# Mutating a minibinder against a Thiohalorhabdus denitrificans protein

The target is a nucleotidyltransferase domain-containing protein from Thiohalorhabdus denitrificans.

Target sequence: MVRTIASSPGQPIPERVQEVALLAAAAVREELGPGARVVWFGSWPRGQARPRSDLDLGVERDPAISPGELAKARERLEDLPTLYSVDLVDLGEAGPTLREEVEREGMAL

Starting binder sequence: SYRGLGPALTEQEVEQLDSVIRQFKREGGVSEQQLLFLEDAYRRVRAAPFEEEAKRALAREVLDELGLLIERARAAMAQ

This is the structural model for those sequences.
């Protein structure tokens, strides 16, 4: 079960990084619609991030995200007022290894 | 957010900071006046006597990000 950032007690993630993740999720939904499911995964939720580690976001939606929509969502992420890099992956096209990582360690945004 | 650091940074100053960050990302540099603004913001946050641990932790995070931005902005101006 994917946990949420609000329901993750005692998480060691810096408050600023959490804010960036939430801004990023909002930017993705601005482009893809409120039905887009955004999940934060990778080193930050895993507790293994370095201070400047990238943020990894996964997104999925029904109907599927087109390549053009994904590109525009990535452009919105590049315009966020942060120096953190935010990578965006379409979970609808992710392989089983990545989907299992997201299921195990991801944080719903 | 940087907004949690009042009175070290006003809301207007936070908005200006966001704008400077976006400009740097889009253009690869900032104006000399923008760099002075960043340096002044850094000094004010560093000097502020935040009493709550949550605010001190936020200030450290903000200083790390501002410090990186200032370093990159200075490097861009030296080109």
């Amino acid at each position: 079960m994917v946990r949420t950032i609000a329901s993750s007690p005692g998480q060691p993630i810096p408050e600023r990084v959490q804010e960036v993740a939430l801004l990023a999720a909002a930017a993705v939904r601005e482009e893809l619609g409120p039905g887009a499911r955004v999940v934060w995964f990778g080193s930050w939720p895993r507790g293994q991030a370095r201070p400047r580690s990238d943020l990894d976001l996964g997104v999925e939606r029904d109907p599927a995200i087109s390549p053009g929509e994904l590109a525009k969502a990535r452009e919105r992420l590049e315009d966020l007022p942060t120096l953190y890099s935010v990578d965006l992956v379409d979970l609808g096209e992710a392989g089983p290894t990545l989907r299992e990582e997201v299921e195990r360690e991801g944080m719903a945004l | 957010s940087y907004r949690g650091l009042g009175p070290a940074l006003t809301e207007q100053e936070v908005e200006q900071l966001d704008s400077v960050i976006r400009q740097f990302k889009r253009e690869g540099g900032v104006s000399e006046q923008q760099l002075l603004f960043l340096e002044d913001a850094y000094r004010r946050v560093r000097a502020a006597p935040f009493e709550e641990e949550a605010k001190r932790a936020l200030a450290r995070e903000v200083l790390d990000e501002l410090g990186l931005l200032i370093e990159r902005a200075r490097a861009a101006m030296a080109q």

Every structure here is modeled, and every effect on binding is a prediction rather than a measurement.

## D18Y and A57R

When D18Y and A57R are introduced into the starting design, predicted binding improves. In the binder's first helix, Asp18 rests against the target's Pro81, and tyrosine keeps that contact. An aromatic ring may suit proline better than a carboxylate does. Position 57, in the third helix, has no lasting target contact as alanine or arginine. Neither mutation can be credited alone, and both carry forward.

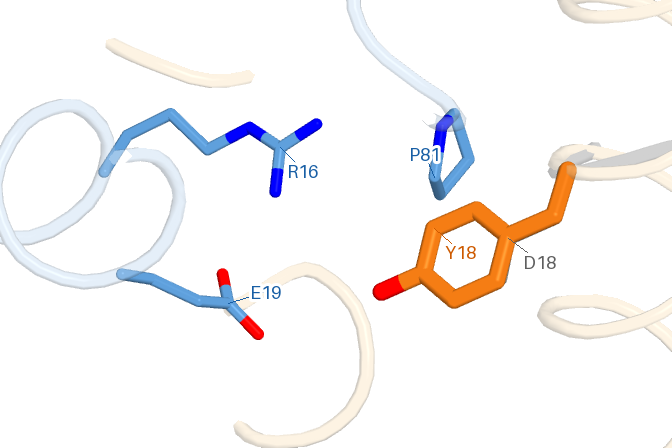
D18Y near the target's Arg16, Glu19 and Pro81, with the old side chain gray, the new one orange and target residues blue. Throughout, dashed lines are the polar contacts of just the one model drawn; the text goes by what most predictions agree on, which may be fewer bonds.

## K25L and E61Y

K25L with E61Y renders the binder far less potent in the prediction. The binder's Lys25, in the first helix, hydrogen-bonds to the backbone of target Glu78, Leu80 and Thr82, which leucine's side chain cannot do. Its Glu61, in the third helix, lies against target Pro14 and Arg16 and bonds to the backbone of Glu15 and Arg16. The variant has no reliable placement on the target, and either mutation could be responsible.

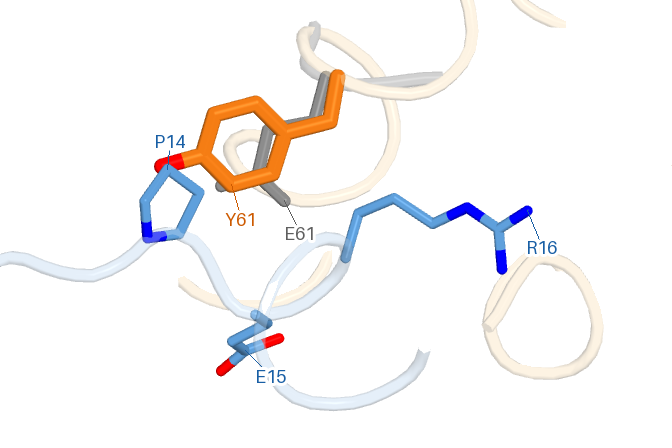
E61Y overlaid on the earlier pose, beside target Pro14, Glu15 and Arg16.

## E65P

The E65P variant looks like a far worse binder than the best design so far, with no dependable modeled pose. Glu65, in the binder's third helix, forms a salt bridge with target Arg16, hydrogen-bonds to Thr82 and the backbone of Leu83, and leans on Leu83. Proline cannot supply those polar interactions and probably distorts the helix too.

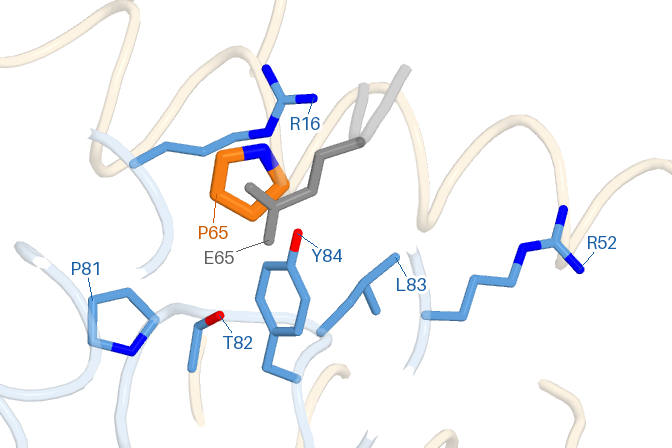
E65P with target Arg16, Arg52 and Pro81 through Tyr84.

## V62F

For the binder carrying V62F, predicted association is strongly favored over the best design so far. Neither valine nor phenylalanine at this third-helix position touches the target consistently, so contacts do not explain the gain. The larger ring might steady the binder's own fold. Phe62 carries forward.

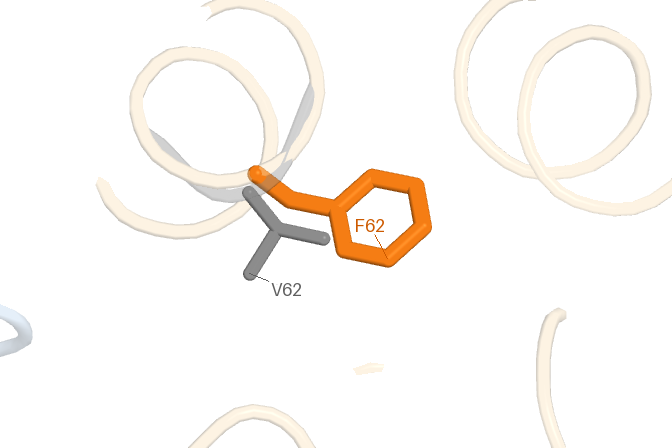
V62F, with no target residue close enough to be drawn.

## R22E

Predicted binding deteriorates sharply after R22E. Arg22, in the binder's first helix, sits against target Asp79 and Pro81, whereas the glutamate variant finds no convincing pose. A negative charge beside Asp79, with Glu78 next along the chain, is plausibly repelled.

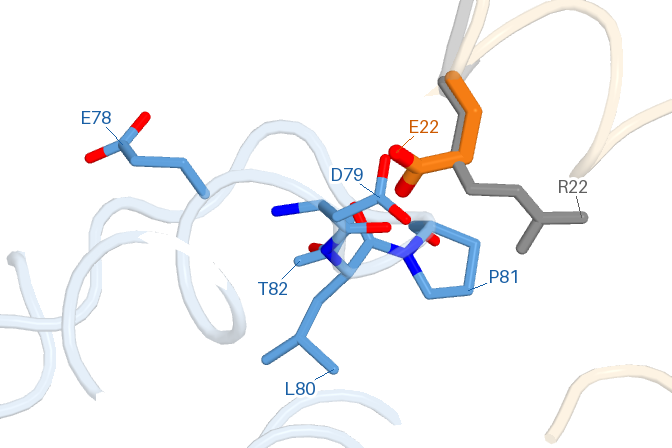
R22E overlaid on the earlier pose, beside target Glu78 through Thr82.

## A54R

When A54R is introduced into the best design so far, predicted binding improves. Ala54, in the binder's third helix, makes no regular contact with the target. Arginine is long enough to reach target Glu15 and form a salt bridge, the likely source of the gain. Arg54 is kept.

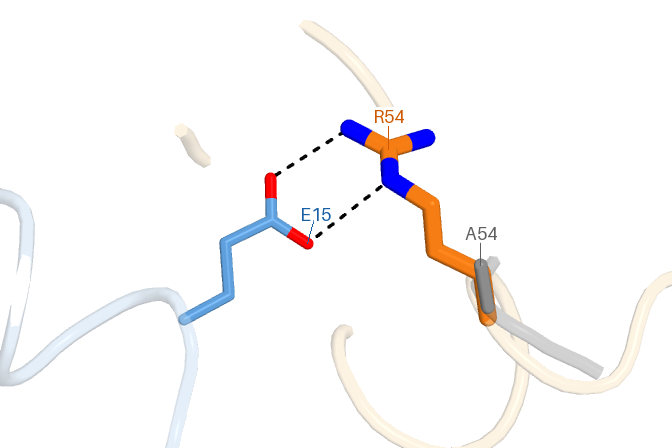
A54R and the target's Glu15.

## E65K and L68V

Together, E65K and L68V are predicted to render the binder much less potent, and its placement becomes uncertain. Lysine puts a positive charge where the binder's Glu65 paired with target Arg16. One helical turn along, valine shortens the side chain that meets target Leu83. The charge reversal is the more obvious suspect, but this candidate cannot separate the two.

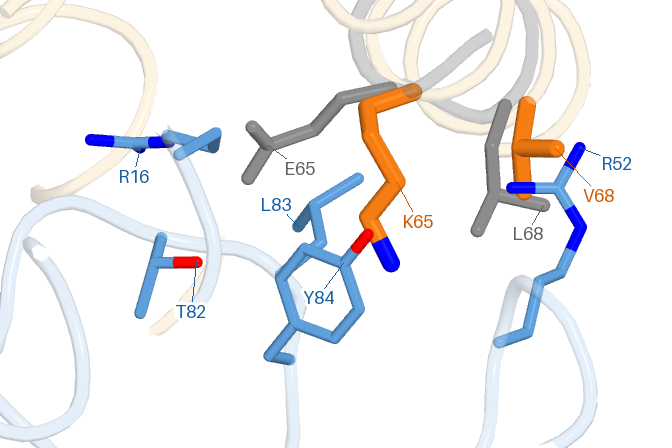
E65K and L68V overlaid on the earlier pose, with target Arg16, Arg52, Thr82, Leu83 and Tyr84.

## K25Y and L69F

The variant with K25Y and L69F looks like a much poorer binder in the model, which cannot place it reliably. Tyrosine is unlikely to reproduce the bonds from the binder's Lys25 to the backbone of target Glu78, Leu80 and Thr82. Phenylalanine adds bulk where Leu69, in the binder's third helix, fits against target Leu83. Either ring might disrupt the fit.

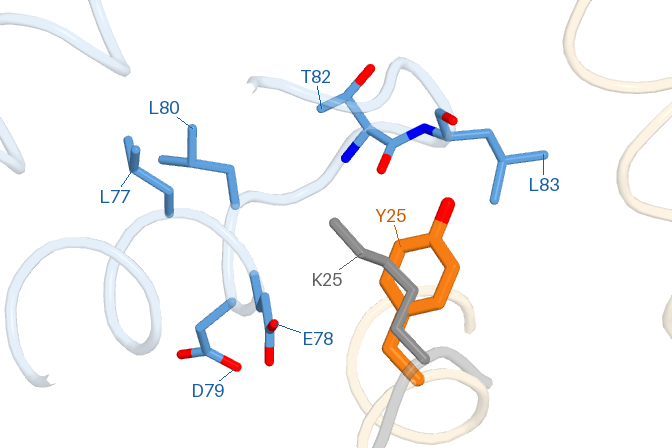
K25Y overlaid on the earlier pose, with target Leu77 through Leu80, Thr82 and Leu83.

## E65L and L68K

For the binder carrying E65L and L68K, predicted association is strongly disfavored, and no trustworthy pose emerges. Leucine at 65 cannot make glutamate's polar bonds to target Arg16, Thr82 and Leu83, while lysine at 68 brings charge to a hydrophobic contact with Leu83. Both positions appear mismatched to their partners.

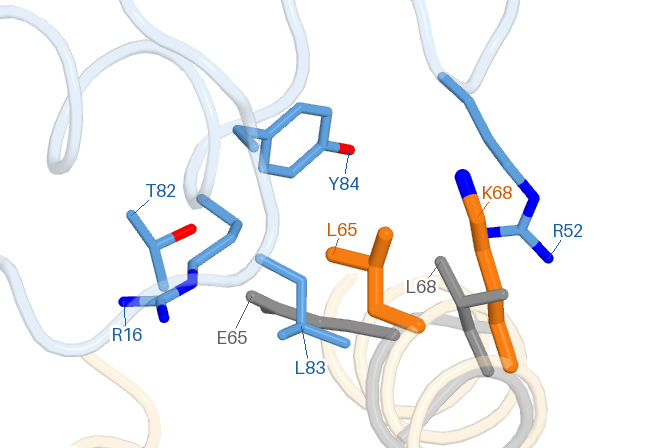
E65L and L68K overlaid on the earlier pose, with target Arg16, Arg52, Thr82, Leu83 and Tyr84.

## R54Y

Modeled binding deteriorates after R54Y. The binder's Arg54 salt bridge with target Glu15 disappears, and tyrosine finds no steady contact to replace it. The binder's Ser1 also loses its backbone hydrogen bond to Glu15. With both alanine and tyrosine trailing arginine, positive charge seems to matter more here than size alone.

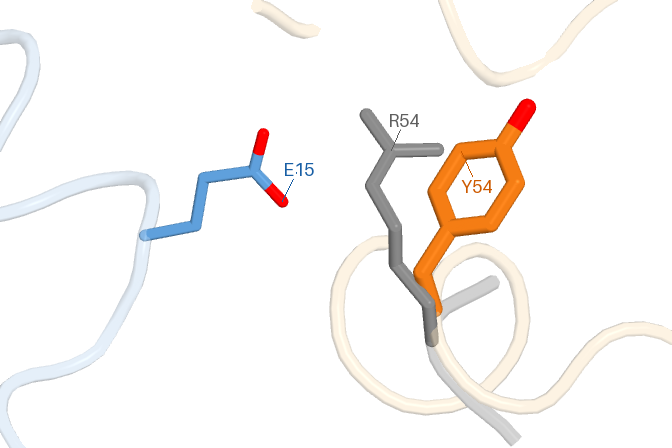
R54Y and the target's Glu15.

## Y2F and K55D

When Y2F and K55D are introduced, predicted binding is greatly weakened. Tyr2, in the binder's opening loop, lies against target Arg16 and hydrogen-bonds to it. Phenylalanine keeps the contact but lacks the hydroxyl for that bond. Elsewhere, binder Ser1 loses its backbone bond to target Glu15, while binder Glu65 gains contact with target Tyr84.

Position 55, in the third helix, has no persistent target contact before or after, though reversing its charge could affect the fold or the approach to this acidic surface. The loss cannot be pinned on the hydroxyl alone.

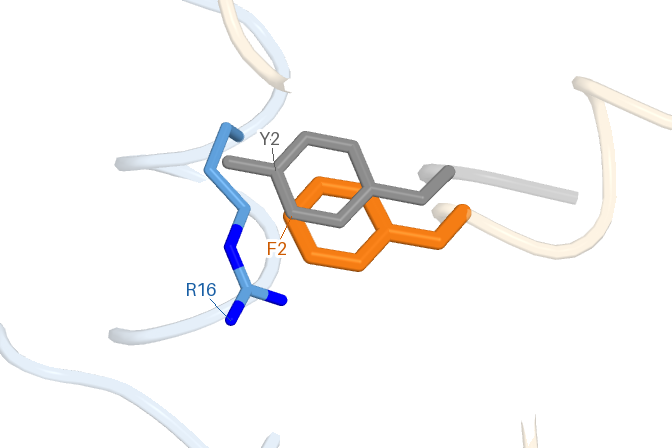
Y2F beside the target's Arg16.

## R22Q and L68V

R22Q with L68V renders the binder less potent in the model. Glutamine at 22 preserves arginine's hydrogen bond to the target's Asp79 backbone and its contact with Pro81, but no longer nestles against Asp79. Valine at 68 still meets target Leu83 and also touches Arg52. Either mutation may carry the cost. Because a pose survives with Val68, E65K looks more likely to have unsettled the earlier pair.

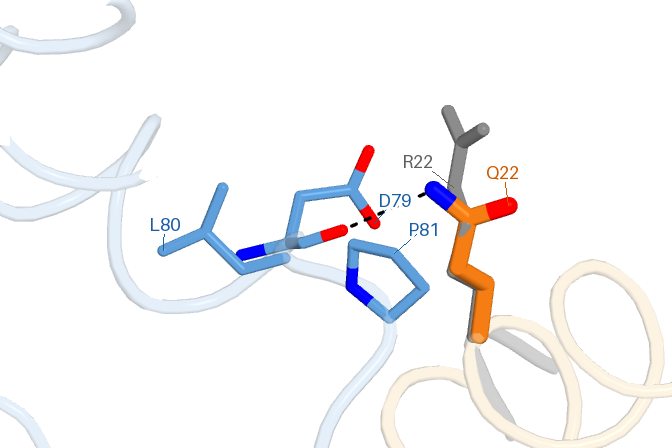
R22Q with target Asp79, Leu80 and Pro81.

## Y18L and R22V

The variant with Y18L and R22V looks like a better binder in the prediction. Both new first-helix side chains lie against target Pro81, as their predecessors did, although valine gives up arginine's contacts with Asp79, including the backbone hydrogen bond. Binder Ser1 now rests on target Glu15 and trades its backbone bond from Glu15 to Glu19.

Aliphatic side chains plausibly suit the nonpolar proline ring, and the bond to Asp79 appears dispensable. The mutations share the credit, and both carry forward.

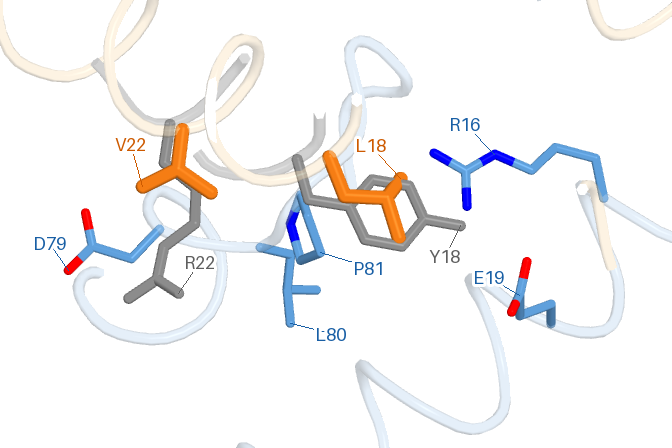
R22V and Y18L with target Arg16, Glu19, Asp79, Leu80 and Pro81.

## L69I

For the binder carrying L69I, predicted association is heavily disfavored relative to the best design so far. Isoleucine still touches target Leu83, but the neighboring binder residue Leu68 no longer does. Binder Phe24 gains contact with Leu83, and binder Lys25 with target Thr82. Moving the side chain's branch closer to the backbone seems to rearrange this patch unfavorably, so shape may matter as much as hydrophobicity.

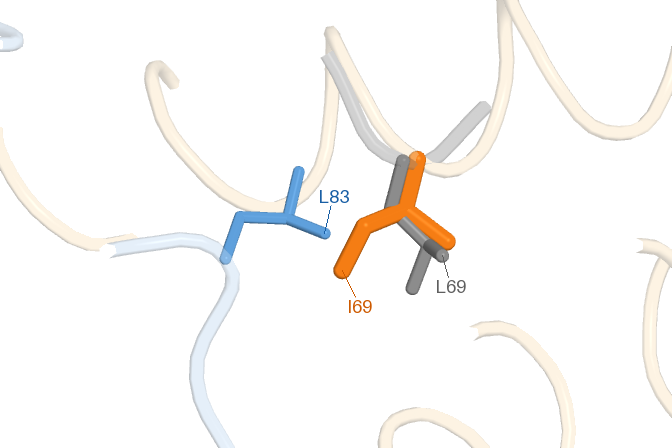
L69I against the target's Leu83.

## E65D and R72W

Predicted binding deteriorates severely after E65D and R72W, leaving the pose unresolved. Aspartate keeps the charge of the binder's Glu65 but may be too short to span target Arg16, Thr82 and Leu83. Arg72, farther along the third helix, only grazes Leu83, and tryptophan could crowd that spot. Their separate effects are unknown.

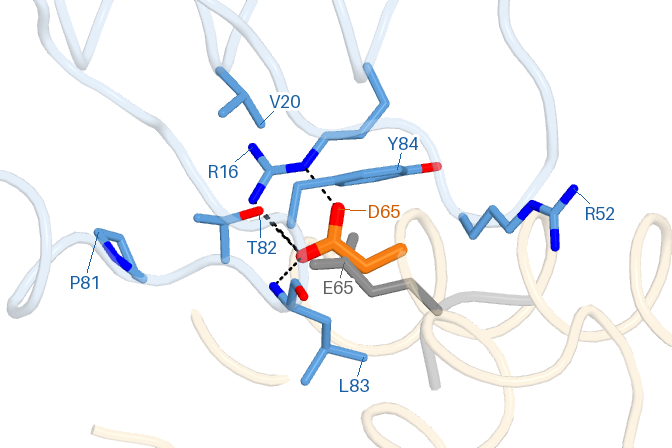
E65D with target Arg16, Val20, Arg52 and Pro81 through Tyr84.

## V22A

When V22A is introduced into the best design so far, predicted binding is greatly weakened. The binder's Val22 sits firmly against target Pro81, while alanine only brushes Pro81 and Asp79. Binder Arg26 also loses its salt bridge with Asp79. Position 22 apparently needs enough bulk to cover the proline, without the negative charge tried earlier.

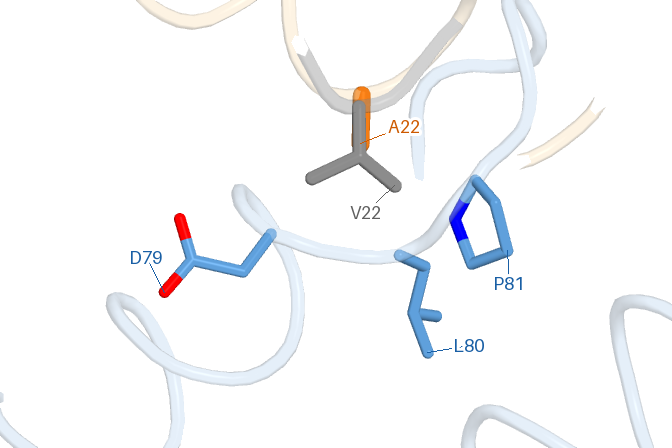
V22A with target Asp79, Leu80 and Pro81.

## K25E

K25E renders the binder far less potent in the prediction and moves it into a different pose. The binder's Lys25 donates hydrogen bonds to the backbone of target Glu78, Leu80 and Thr82. Glutamate cannot, and instead ends up against target Arg16 in a salt bridge. This single mutation suggests that lysine helps set the binder's position, consistent with the leucine and tyrosine candidates.

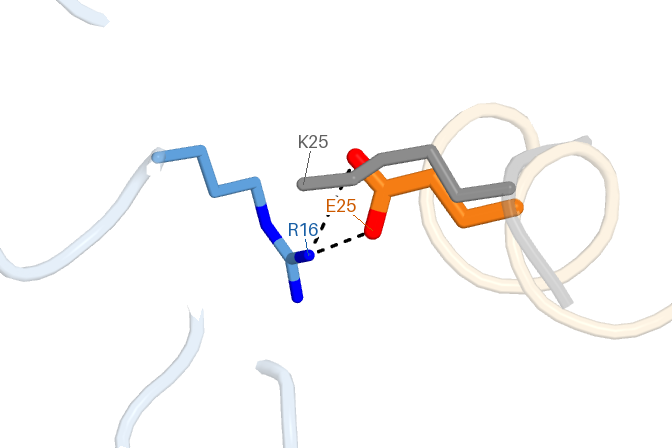
K25E near target Arg16, with the old binder overlaid on the new pose.

## The final design

The best design overall is the candidate that added Y18L and R22V. Relative to the start, it carries D18L, R22V, A54R, A57R and V62F. It is predicted to bind far better, with a confidently modeled interface.

Final binder sequence: SYRGLGPALTEQEVEQLLSVIVQFKREGGVSEQQLLFLEDAYRRVRAAPFEEERKRRLAREFLDELGLLIERARAAMAQ

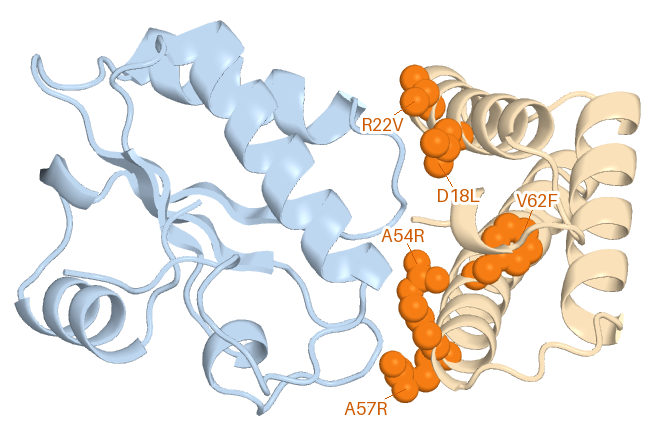
The final complex, with the target pale blue, the binder pale orange and side chains that differ from the start as orange spheres.

## What this target wants

The predictions favor two polar anchors on the binder. Lys25 bonds to the target backbone where a helix gives way to the Leu80 to Tyr84 loop, and Glu65 links target Arg16 to Thr82 and Leu83. Every candidate that replaces either fares far worse, though most also carry a second mutation.

Around these anchors, the models favor hydrophobic side chains: binder Leu18, Ile21 and Val22 over target Pro81, and Leu68 and Leu69 against target Leu83. Binder Arg54 pairs with target Glu15, and the unmutated Arg26 with Asp79. Binder Tyr2 and Glu61, both against target Arg16, are sensible to keep, although each is only tested in a pair. Phe62 is strongly favored without any steady target contact.

The predictions disfavor glutamate at binder positions 22 and 25, alanine at 22, an uncharged residue in place of Arg54, proline at 65, and even the modest change to isoleucine at 69.